Target: Group I intron endonuclease from Kurthia

Target sequence: MDHRKELKEQYKEIKIEAGIYTITNTQSGDVYVGELNNLKRLNGIQFQLKTNTHNIKKLQADWNELGEGGFKFEVIEVIKQPETGYFDMKKELEKRQLHWIEQLSPAYNA

Starting antibody Fv, numbered sequentially along each chain: VH: QVQLQESGPGLVKPSQTLSLTCSFSGFSISTDFTLVGWIRQPSGKGLEWLAHISPNDRKFYNPSLKSRLTISKDTSKNQVSLKITSVTAADTAVYFCARPSLPGKYEASWGQGTLVTVSS VL: DIQMTQSTSSLSASVGDRVTITCRASQSIGDDLNWYQQKPGKAVKLLIYWASNLQSGVPSRFSGSGSGTDYTLTISSLQQEDFATYFCQQFKGGLFTFGQGTKLEIK

The predicted pose of the binder on its target:
Amino acid sequence: MDHRKELKEQYKEIKIEAGIYTITNTQSGDVYVGELNNLKRLNGIQFQLKTNTHNIKKLQADWNELGEGGFKFEVIEVIKQPETGYFDMKKELEKRQLHWIEQLSPAYNA
Amino acid sequence: QVQLQESGPGLVKPSQTLSLTCSFSGFSISTDFTLVGWIRQPSGKGLEWLAHISPNDRKFYNPSLKSRLTISKDTSKNQVSLKITSVTAADTAVYFCARPSLPGKYEASWGQGTLVTVSS
Amino acid sequence: DIQMTQSTSSLSASVGDRVTITCRASQSIGDDLNWYQQKPGKAVKLLIYWASNLQSGVPSRFSGSGSGTDYTLTISSLQQEDFATYFCQQFKGGLFTFGQGTKLEIK
Repeated sequence: MDHRKELKEQYKEIKIEAGIYTITNTQSGDVYVGELNNLKRLNGIQFQLKTNTHNIKKLQADWNELGEGGFKFEVIEVIKQPETGYFDMKKELEKRQLHWIEQLSPAYNA
Repeated sequence: QVQLQESGPGLVKPSQTLSLTCSFSGFSISTDFTLVGWIRQPSGKGLEWLAHISPNDRKFYNPSLKSRLTISKDTSKNQVSLKITSVTAADTAVYFCARPSLPGKYEASWGQGTLVTVSS
Repeated sequence: DIQMTQSTSSLSASVGDRVTITCRASQSIGDDLNWYQQKPGKAVKLLIYWASNLQSGVPSRFSGSGSGTDYTLTISSLQQEDFATYFCQQFKGGLFTFGQGTKLEIK
């Protein structure tokens, strides 16, 4: 196997991870709990906030006032997929997001 | 394969309304973190951003031109349109349709541009 | 309105030179800044996004730095294919503004 083929196989093994994330306003302590079926798409959430296109109006307004430096992004859970059997990622993400909303009472999700 | 193509009148008389349509393929504005919009470049000059529209129908306009601009989309046709009212010779330019880059997901994509000349 | 100023409209340089192109915002824009390259008759090509991040497929001789109001694009060892016009572009709040451009020419 040549080295280029080996590198392609290693790249294919980089997993697309689904999970639950938070955005925390570091001044107020207010939190938003979100889910993504591909956590690499967190850059898309940041782009929405940077371009004033995020759907949560209060979060967007606070971002516009404080800027990126006033917020902290964190991945709080990566969804583990069973090795065998059917797995509904959309339903699992909904279940885990609801769990964290219940635990954190996030002001931006109200 | 992402593609954007501009369609415009070529020649417009002063005081008329310039209408442009961007037809695109390879992505949907409704399901991606996507802005689609318009930039123009007069011959031998710099780039001037005109407008963008978001998937949730947020509309952004260059403040110096805002009173003359209207952007809209037709998501089912994969089209974004721009109107510029009361054109003058200063509106003569190549008009580009573009999707700005989204780091980690896609690169910026621009159409080839369409020349619009404002002349009597 | 945020204005972007590229104070140098034209630079002459030779292959192998280190080139620095500057851009200034009229107010703070954080890292909401991109750098583009445009060759005659072509659409722009993204080089640097969010002030300092190298776009995939762009040679590592390109780099960006700066925050707040002052930004630089650096080409560490100029190549023949790098002779083009370079634009900075801010995107804070979804309102985009380009600098006037800096044309890089063969000395």

All structures and binding effects described here were predicted by computation, not measured.

## Trial 1: heavy R58K and P103D

Together, heavy R58K and P103D were predicted to strengthen binding. In CDR-H2, lysine kept arginine's hydrogen bond to the backbone of target N52 but lost its packing there. In CDR-H3, aspartate traded proline's backbone hydrogen bond to target N43 for a salt bridge with target R41. That charge pair is a plausible cause, although neither mutation was tested alone. Both were carried forward in the incumbent, the best design so far.

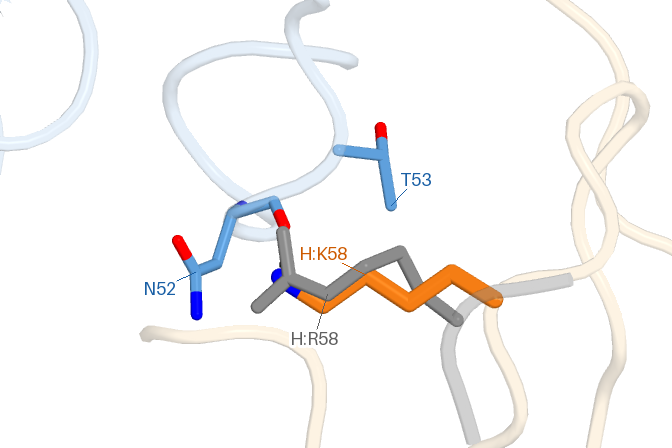
Heavy R58K beside target N52 and T53, with the old side chain gray, the new one orange and target residues blue. Dashes in these pictures mark polar contacts in a single prediction; a bond that most other predictions lack is treated as absent in the text.

## Trial 2: heavy L35V and S54N

With heavy L35V and S54N, the design was far inferior by the score. Heavy L35 had rested against target F47 and T51, and heavy S54 against target T53. The variant could not be placed reliably, leaving it unclear whether the shorter valine, the larger asparagine or both were responsible.

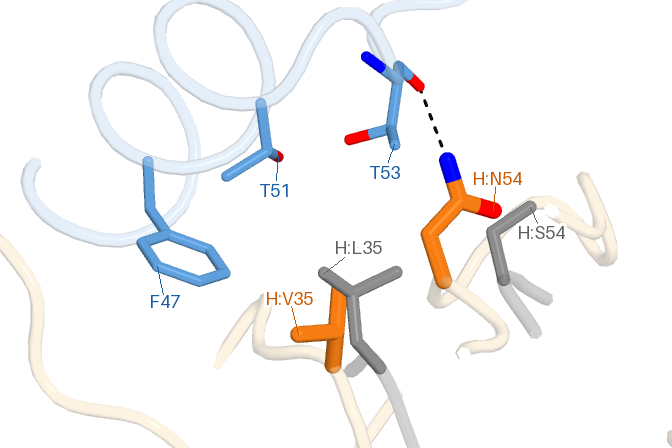
Heavy L35V and S54N with target F47, T51 and T53.

## Trial 3: light F91I

Light F91I made predicted binding much weaker. The CDR-L3 phenylalanine had packed against target F47 and K50, and no dependable complex emerged with isoleucine. A side chain that branches near the backbone may fit poorly where a flat ring lay.

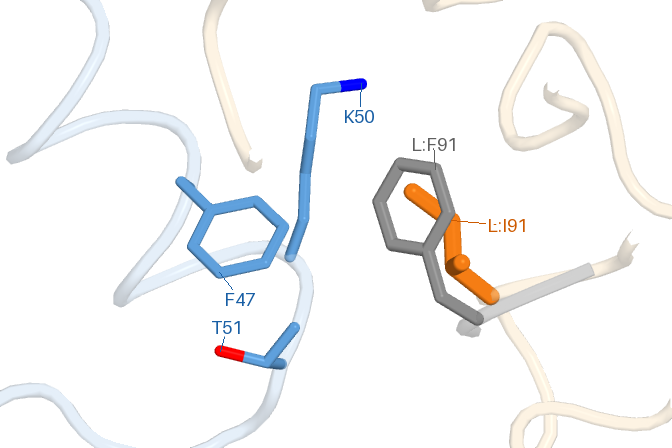
Light F91I laid onto the incumbent's pose, near target F47, K50 and T51.

## Trial 4: heavy D103T

Heavy D103T was predicted to weaken binding greatly. Aspartate had paired with target R41, a salt bridge that neutral threonine cannot make. The lost charge is a likely explanation, though the variant's pose was too uncertain to read.

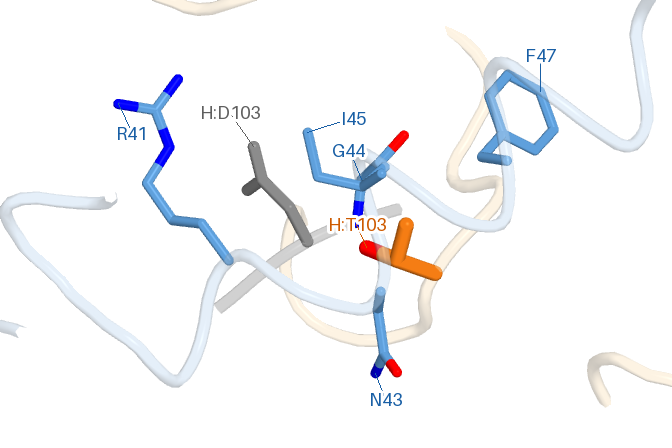
Heavy D103T overlaid on the incumbent's pose, with target R41, N43, G44, I45 and F47.

## Trial 5: heavy L102A

The modelled interface improved with heavy L102A. Leucine had made a backbone-to-backbone hydrogen bond with target G44, whereas alanine held no consistent contact. Nearby, heavy Y106 gained packing against target R41, and heavy P100 lost its contact with target F47. A smaller residue may have let CDR-H3 settle differently, but the contacts do not clearly explain the gain. The mutation joined the incumbent.

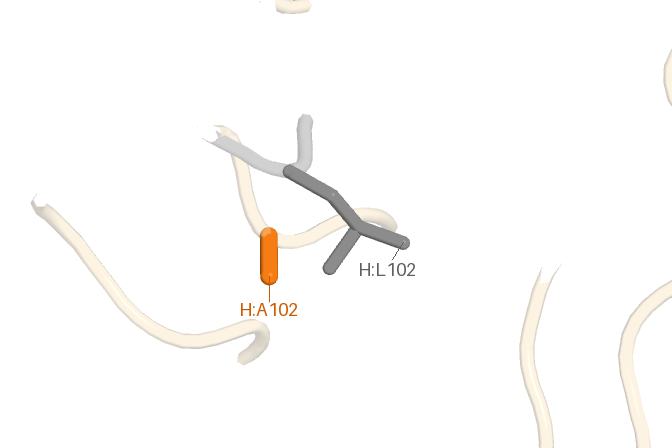
Heavy L102A, with no target residue near enough to draw.

## Trial 6: light F91L

Light F91L was inferior by the score. Phenylalanine had reached target F47, K50 and T51, while leucine touched only target K50. A new hydrogen bond from heavy N56 to target N55 apparently did not compensate. With isoleucine also disfavored, the ring's broad face seemed important.

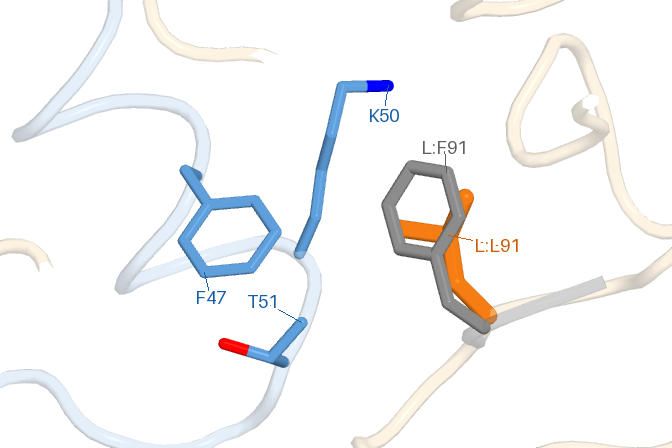
Light F91L beside target F47, K50 and T51.

## Trial 7: light D32T

Predicted binding was far weaker after light D32T. Threonine preserved this CDR-L1 position's packing against target K50 but gave up the salt bridge. The variant also shed a like-charge approach to target E68 and gained a hydrogen bond between heavy N56 and target N55, so pairing with the lysine probably mattered more than either.

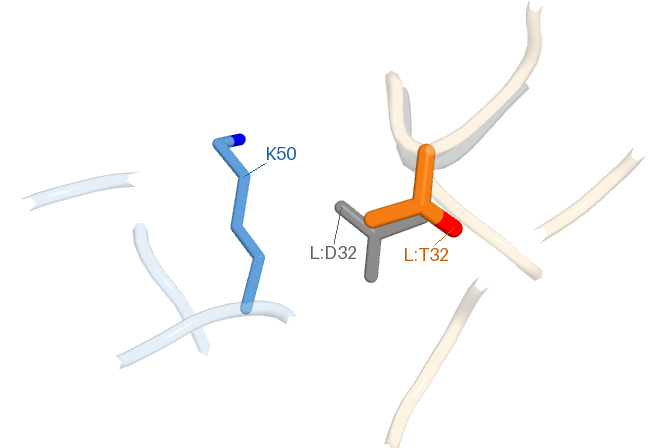
Light D32T next to target K50.

## Trial 8: heavy N56S

Heavy N56S left predicted binding essentially unchanged. Asparagine had hydrogen-bonded to the backbone of target T53, and the shorter serine found no lasting partner. That bond seems to have added little, as is common when water can substitute. The incumbent kept its asparagine.

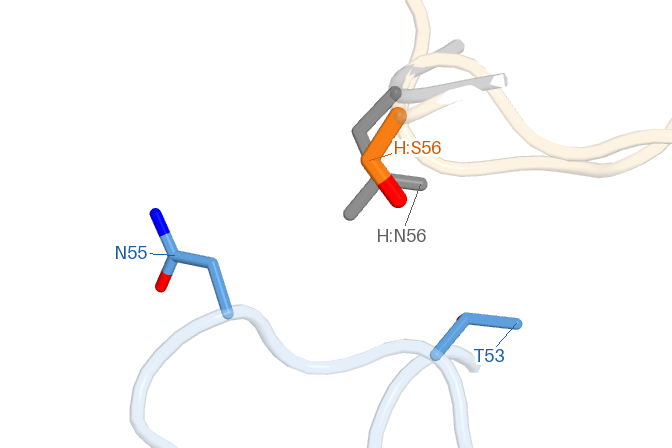
Heavy N56S with target T53 and N55.

## Trial 9: heavy S54P

The modelled interface deteriorated sharply with heavy S54P. Proline touched target T53 as serine had, but heavy F33 lost target R41 and I45, and heavy L35 lost target T51. Proline restricts the backbone, so it may have distorted CDR-H2 and shifted the neighboring CDR-H1.

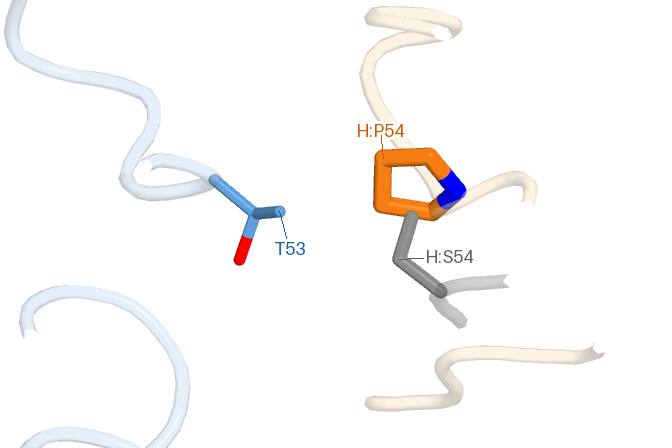
Heavy S54P beside target T53.

## Trial 10: heavy F33G

Heavy F33G was predicted to weaken binding. The ring had spanned target L36, R41, G44, I45 and Q48, whereas glycine only grazed target G44, F47 and Q48. The salt bridge from heavy D103 to target R41 also disappeared. A helical glycine such as target G44 leaves a shallow hollow, which the ring probably filled.

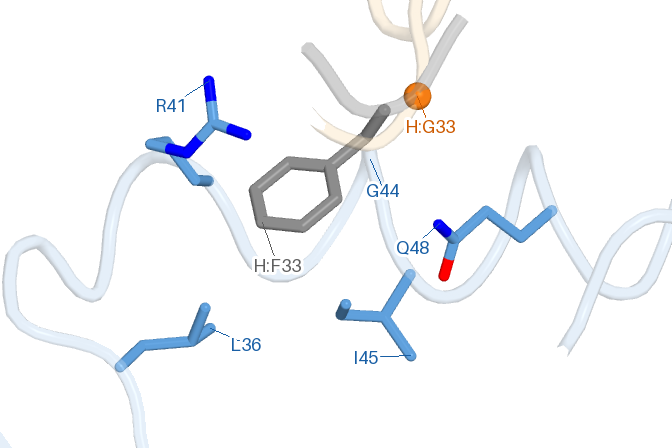
Heavy F33G among target L36, R41, G44, I45 and Q48.

## Trial 11: heavy D103E

By the score, heavy D103E was about level with the incumbent. Glutamate retained the salt bridge to target R41 and added packing against target R41 and G44. Set beside the threonine result, this suggests that charge mattered more than length. Aspartate stayed.

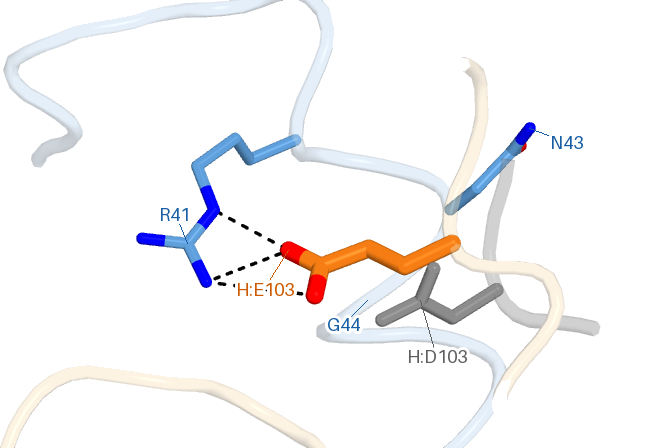
Heavy D103E near target R41, N43 and G44.

## Trial 12: light G94Q

Light G94Q gave much weaker predicted binding. The glycine had only brushed target K50 and T51, and the variant had no trustworthy pose, so contacts explain little. CDR-L3 may need glycine's small size or backbone freedom here.

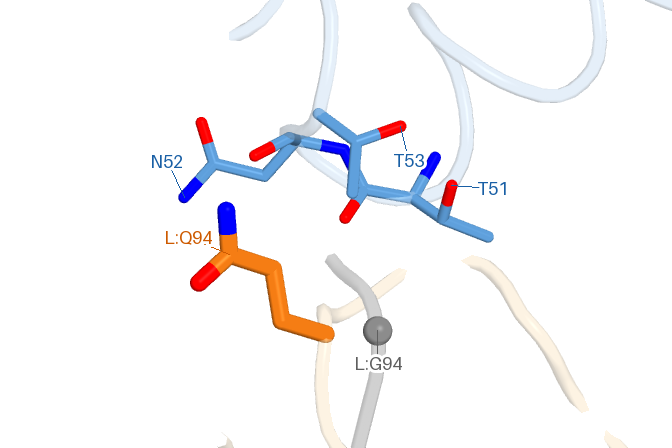
Light G94Q laid onto the incumbent's pose, beside target T51, N52 and T53.

## Trial 13: heavy T34W

The modelled interface deteriorated with heavy T34W. Threonine had lain against target F47, but tryptophan leaned on target R41, which lost both its salt bridge with heavy D103 and its packing with heavy Y106. The bulky ring plausibly displaced those partners, outweighing a new hydrogen bond from heavy N56 to target N55.

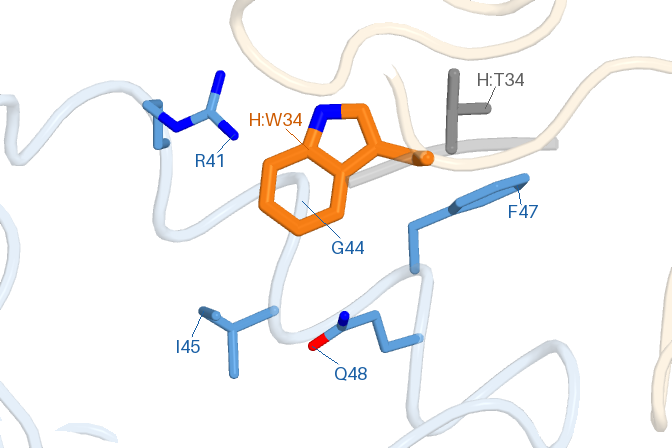
Heavy T34W, with the old binder laid onto the new pose, near target R41, G44, I45, F47 and Q48.

## Trial 14: heavy L35I and light Y49G

Combining heavy L35I with light Y49G proved far inferior by the score. The leucine had contacted target F47 and T51, while the framework tyrosine had just skimmed target N43. No reliable complex was obtained. Altered branching could have spoiled the packing, or losing the tyrosine could have unsettled nearby loops, but the effects cannot be separated.

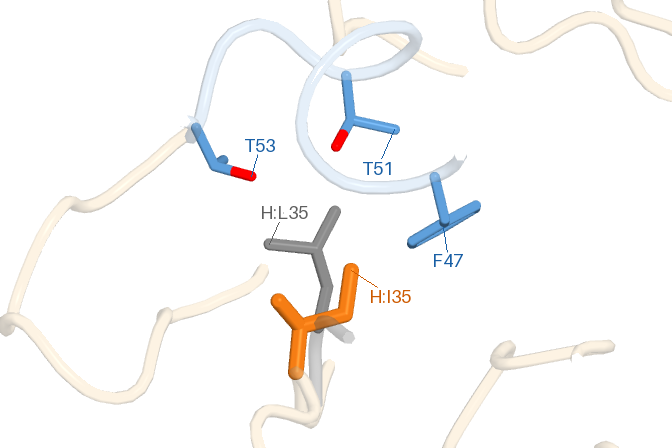
Heavy L35I overlaid on the incumbent's pose, with target F47, T51 and T53.

## Trial 15: light G94K

Light G94K was predicted to weaken binding severely. Glycine had sat at the edge of target K50 and T51, and the lysine variant's placement was uncertain. Repulsion from target K50 is possible, but neutral glutamine had fared similarly, pointing toward size or loop shape.

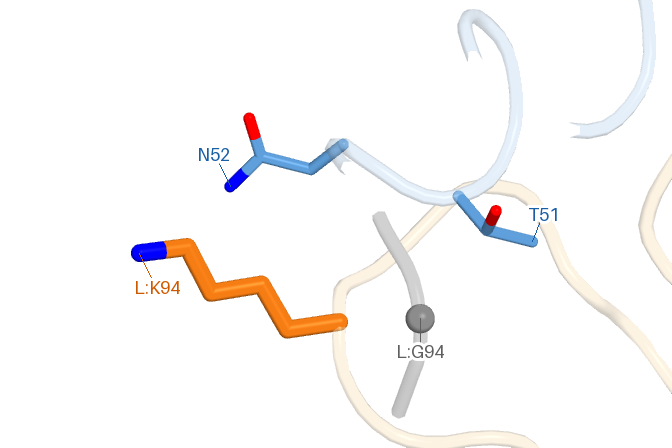
Light G94K laid onto the incumbent's pose, near target T51 and N52.

## Trial 16: light G94W

Predicted binding was far weaker with light G94W. In place of glycine's glancing contact with target K50 and T51, there was again no credible pose. Polar, charged and aromatic replacements had now behaved alike, suggesting a need for glycine itself, although no small substitute was tried.

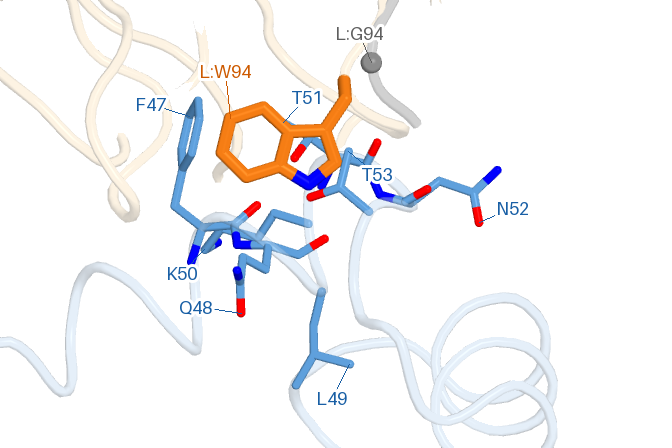
Light G94W overlaid on the incumbent's pose, along target F47 through T53.

## Trial 17: heavy F33Y and light F91L

Heavy F33Y with light F91L made the modelled interface deteriorate greatly. Tyrosine kept all the contacts of heavy F33, while the light-chain leucine held target F47 but lost target K50 and T51. Light F91L alone had cost less, so the added hydroxyl may carry a penalty in this combination, though the tyrosine's contacts revealed none.

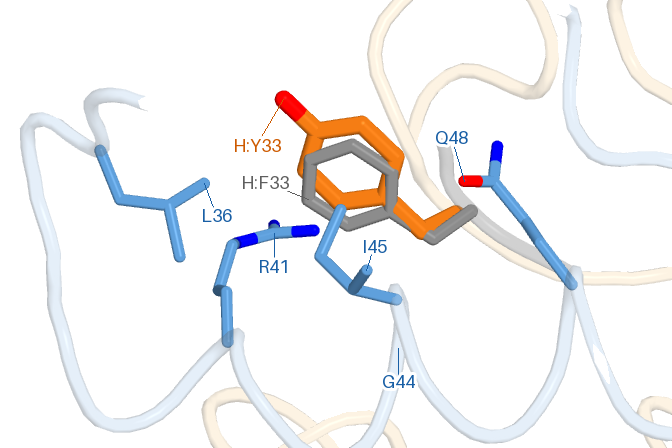
Heavy F33Y with target L36, R41, G44, I45 and Q48.

## Trial 18: heavy P100E

Heavy P100E was superior by the score. Proline had no persistent target contact in the incumbent, whereas glutamate packed against target F47. Heavy A102 gained contact with target N43 and a backbone hydrogen bond to target G44, and heavy D103 added packing against target R41. In exchange, packing was lost between heavy Y106 and target R41, light D32 and target K50, and light F91 and target F47. Glutamate formed no salt bridge, so the benefit may have come from freeing CDR-H3 of proline's constraint. The mutation was kept.

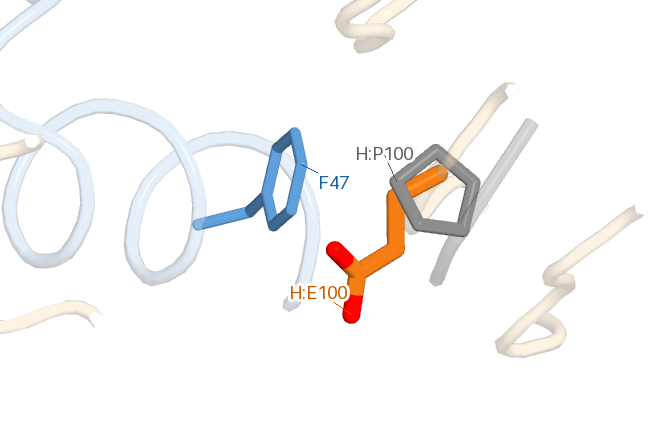
Heavy P100E beside target F47.

## The resulting design and what the target favors

The best design overall carried heavy R58K, P100E, L102A and P103D. It was far superior to the start by the score, and its interface was predicted with confidence.

Final sequence: VH: QVQLQESGPGLVKPSQTLSLTCSFSGFSISTDFTLVGWIRQPSGKGLEWLAHISPNDKKFYNPSLKSRLTISKDTSKNQVSLKITSVTAADTAVYFCARESADGKYEASWGQGTLVTVSS VL: DIQMTQSTSSLSASVGDRVTITCRASQSIGDDLNWYQQKPGKAVKLLIYWASNLQSGVPSRFSGSGSGTDYTLTISSLQQEDFATYFCQQFKGGLFTFGQGTKLEIK

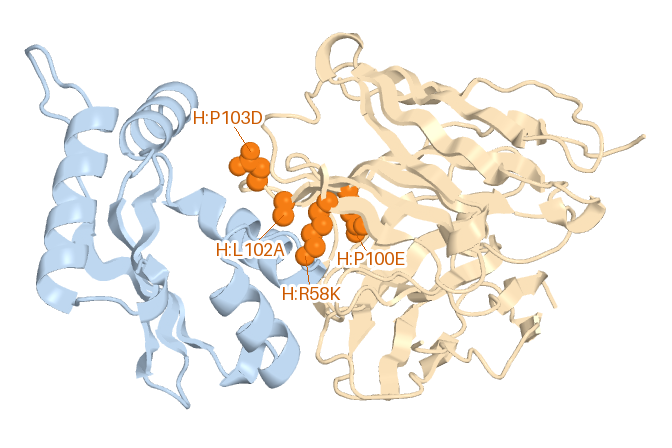
The whole final complex, with the target pale blue, the binder pale orange and side chains that differ from the start as orange spheres.

The predictions favored acidic partners for the target's basic helical residues: aspartate or glutamate at heavy 103 for target R41, and light D32 for target K50, which light D31 also engaged. They favored phenylalanine at heavy 33, over target G44 and I45, and at light 91, beside target K50 and T51. Light W50 covered target N43, Q46, F47 and K50, and heavy F60 joined heavy K58 at target N52, though neither aromatic residue was varied. In CDR-H3, glutamate was preferred to proline at heavy 100, and alanine to leucine at heavy 102.

The predictions argued against neutralizing heavy D103 or light D32, removing the rings at heavy 33 or light 91, and placing proline at heavy 54, tryptophan at heavy 34 or a large side chain at light 94. Leucine remained the safer choice at heavy 35, against target F47 and T51, although its replacements were tested only alongside other mutations.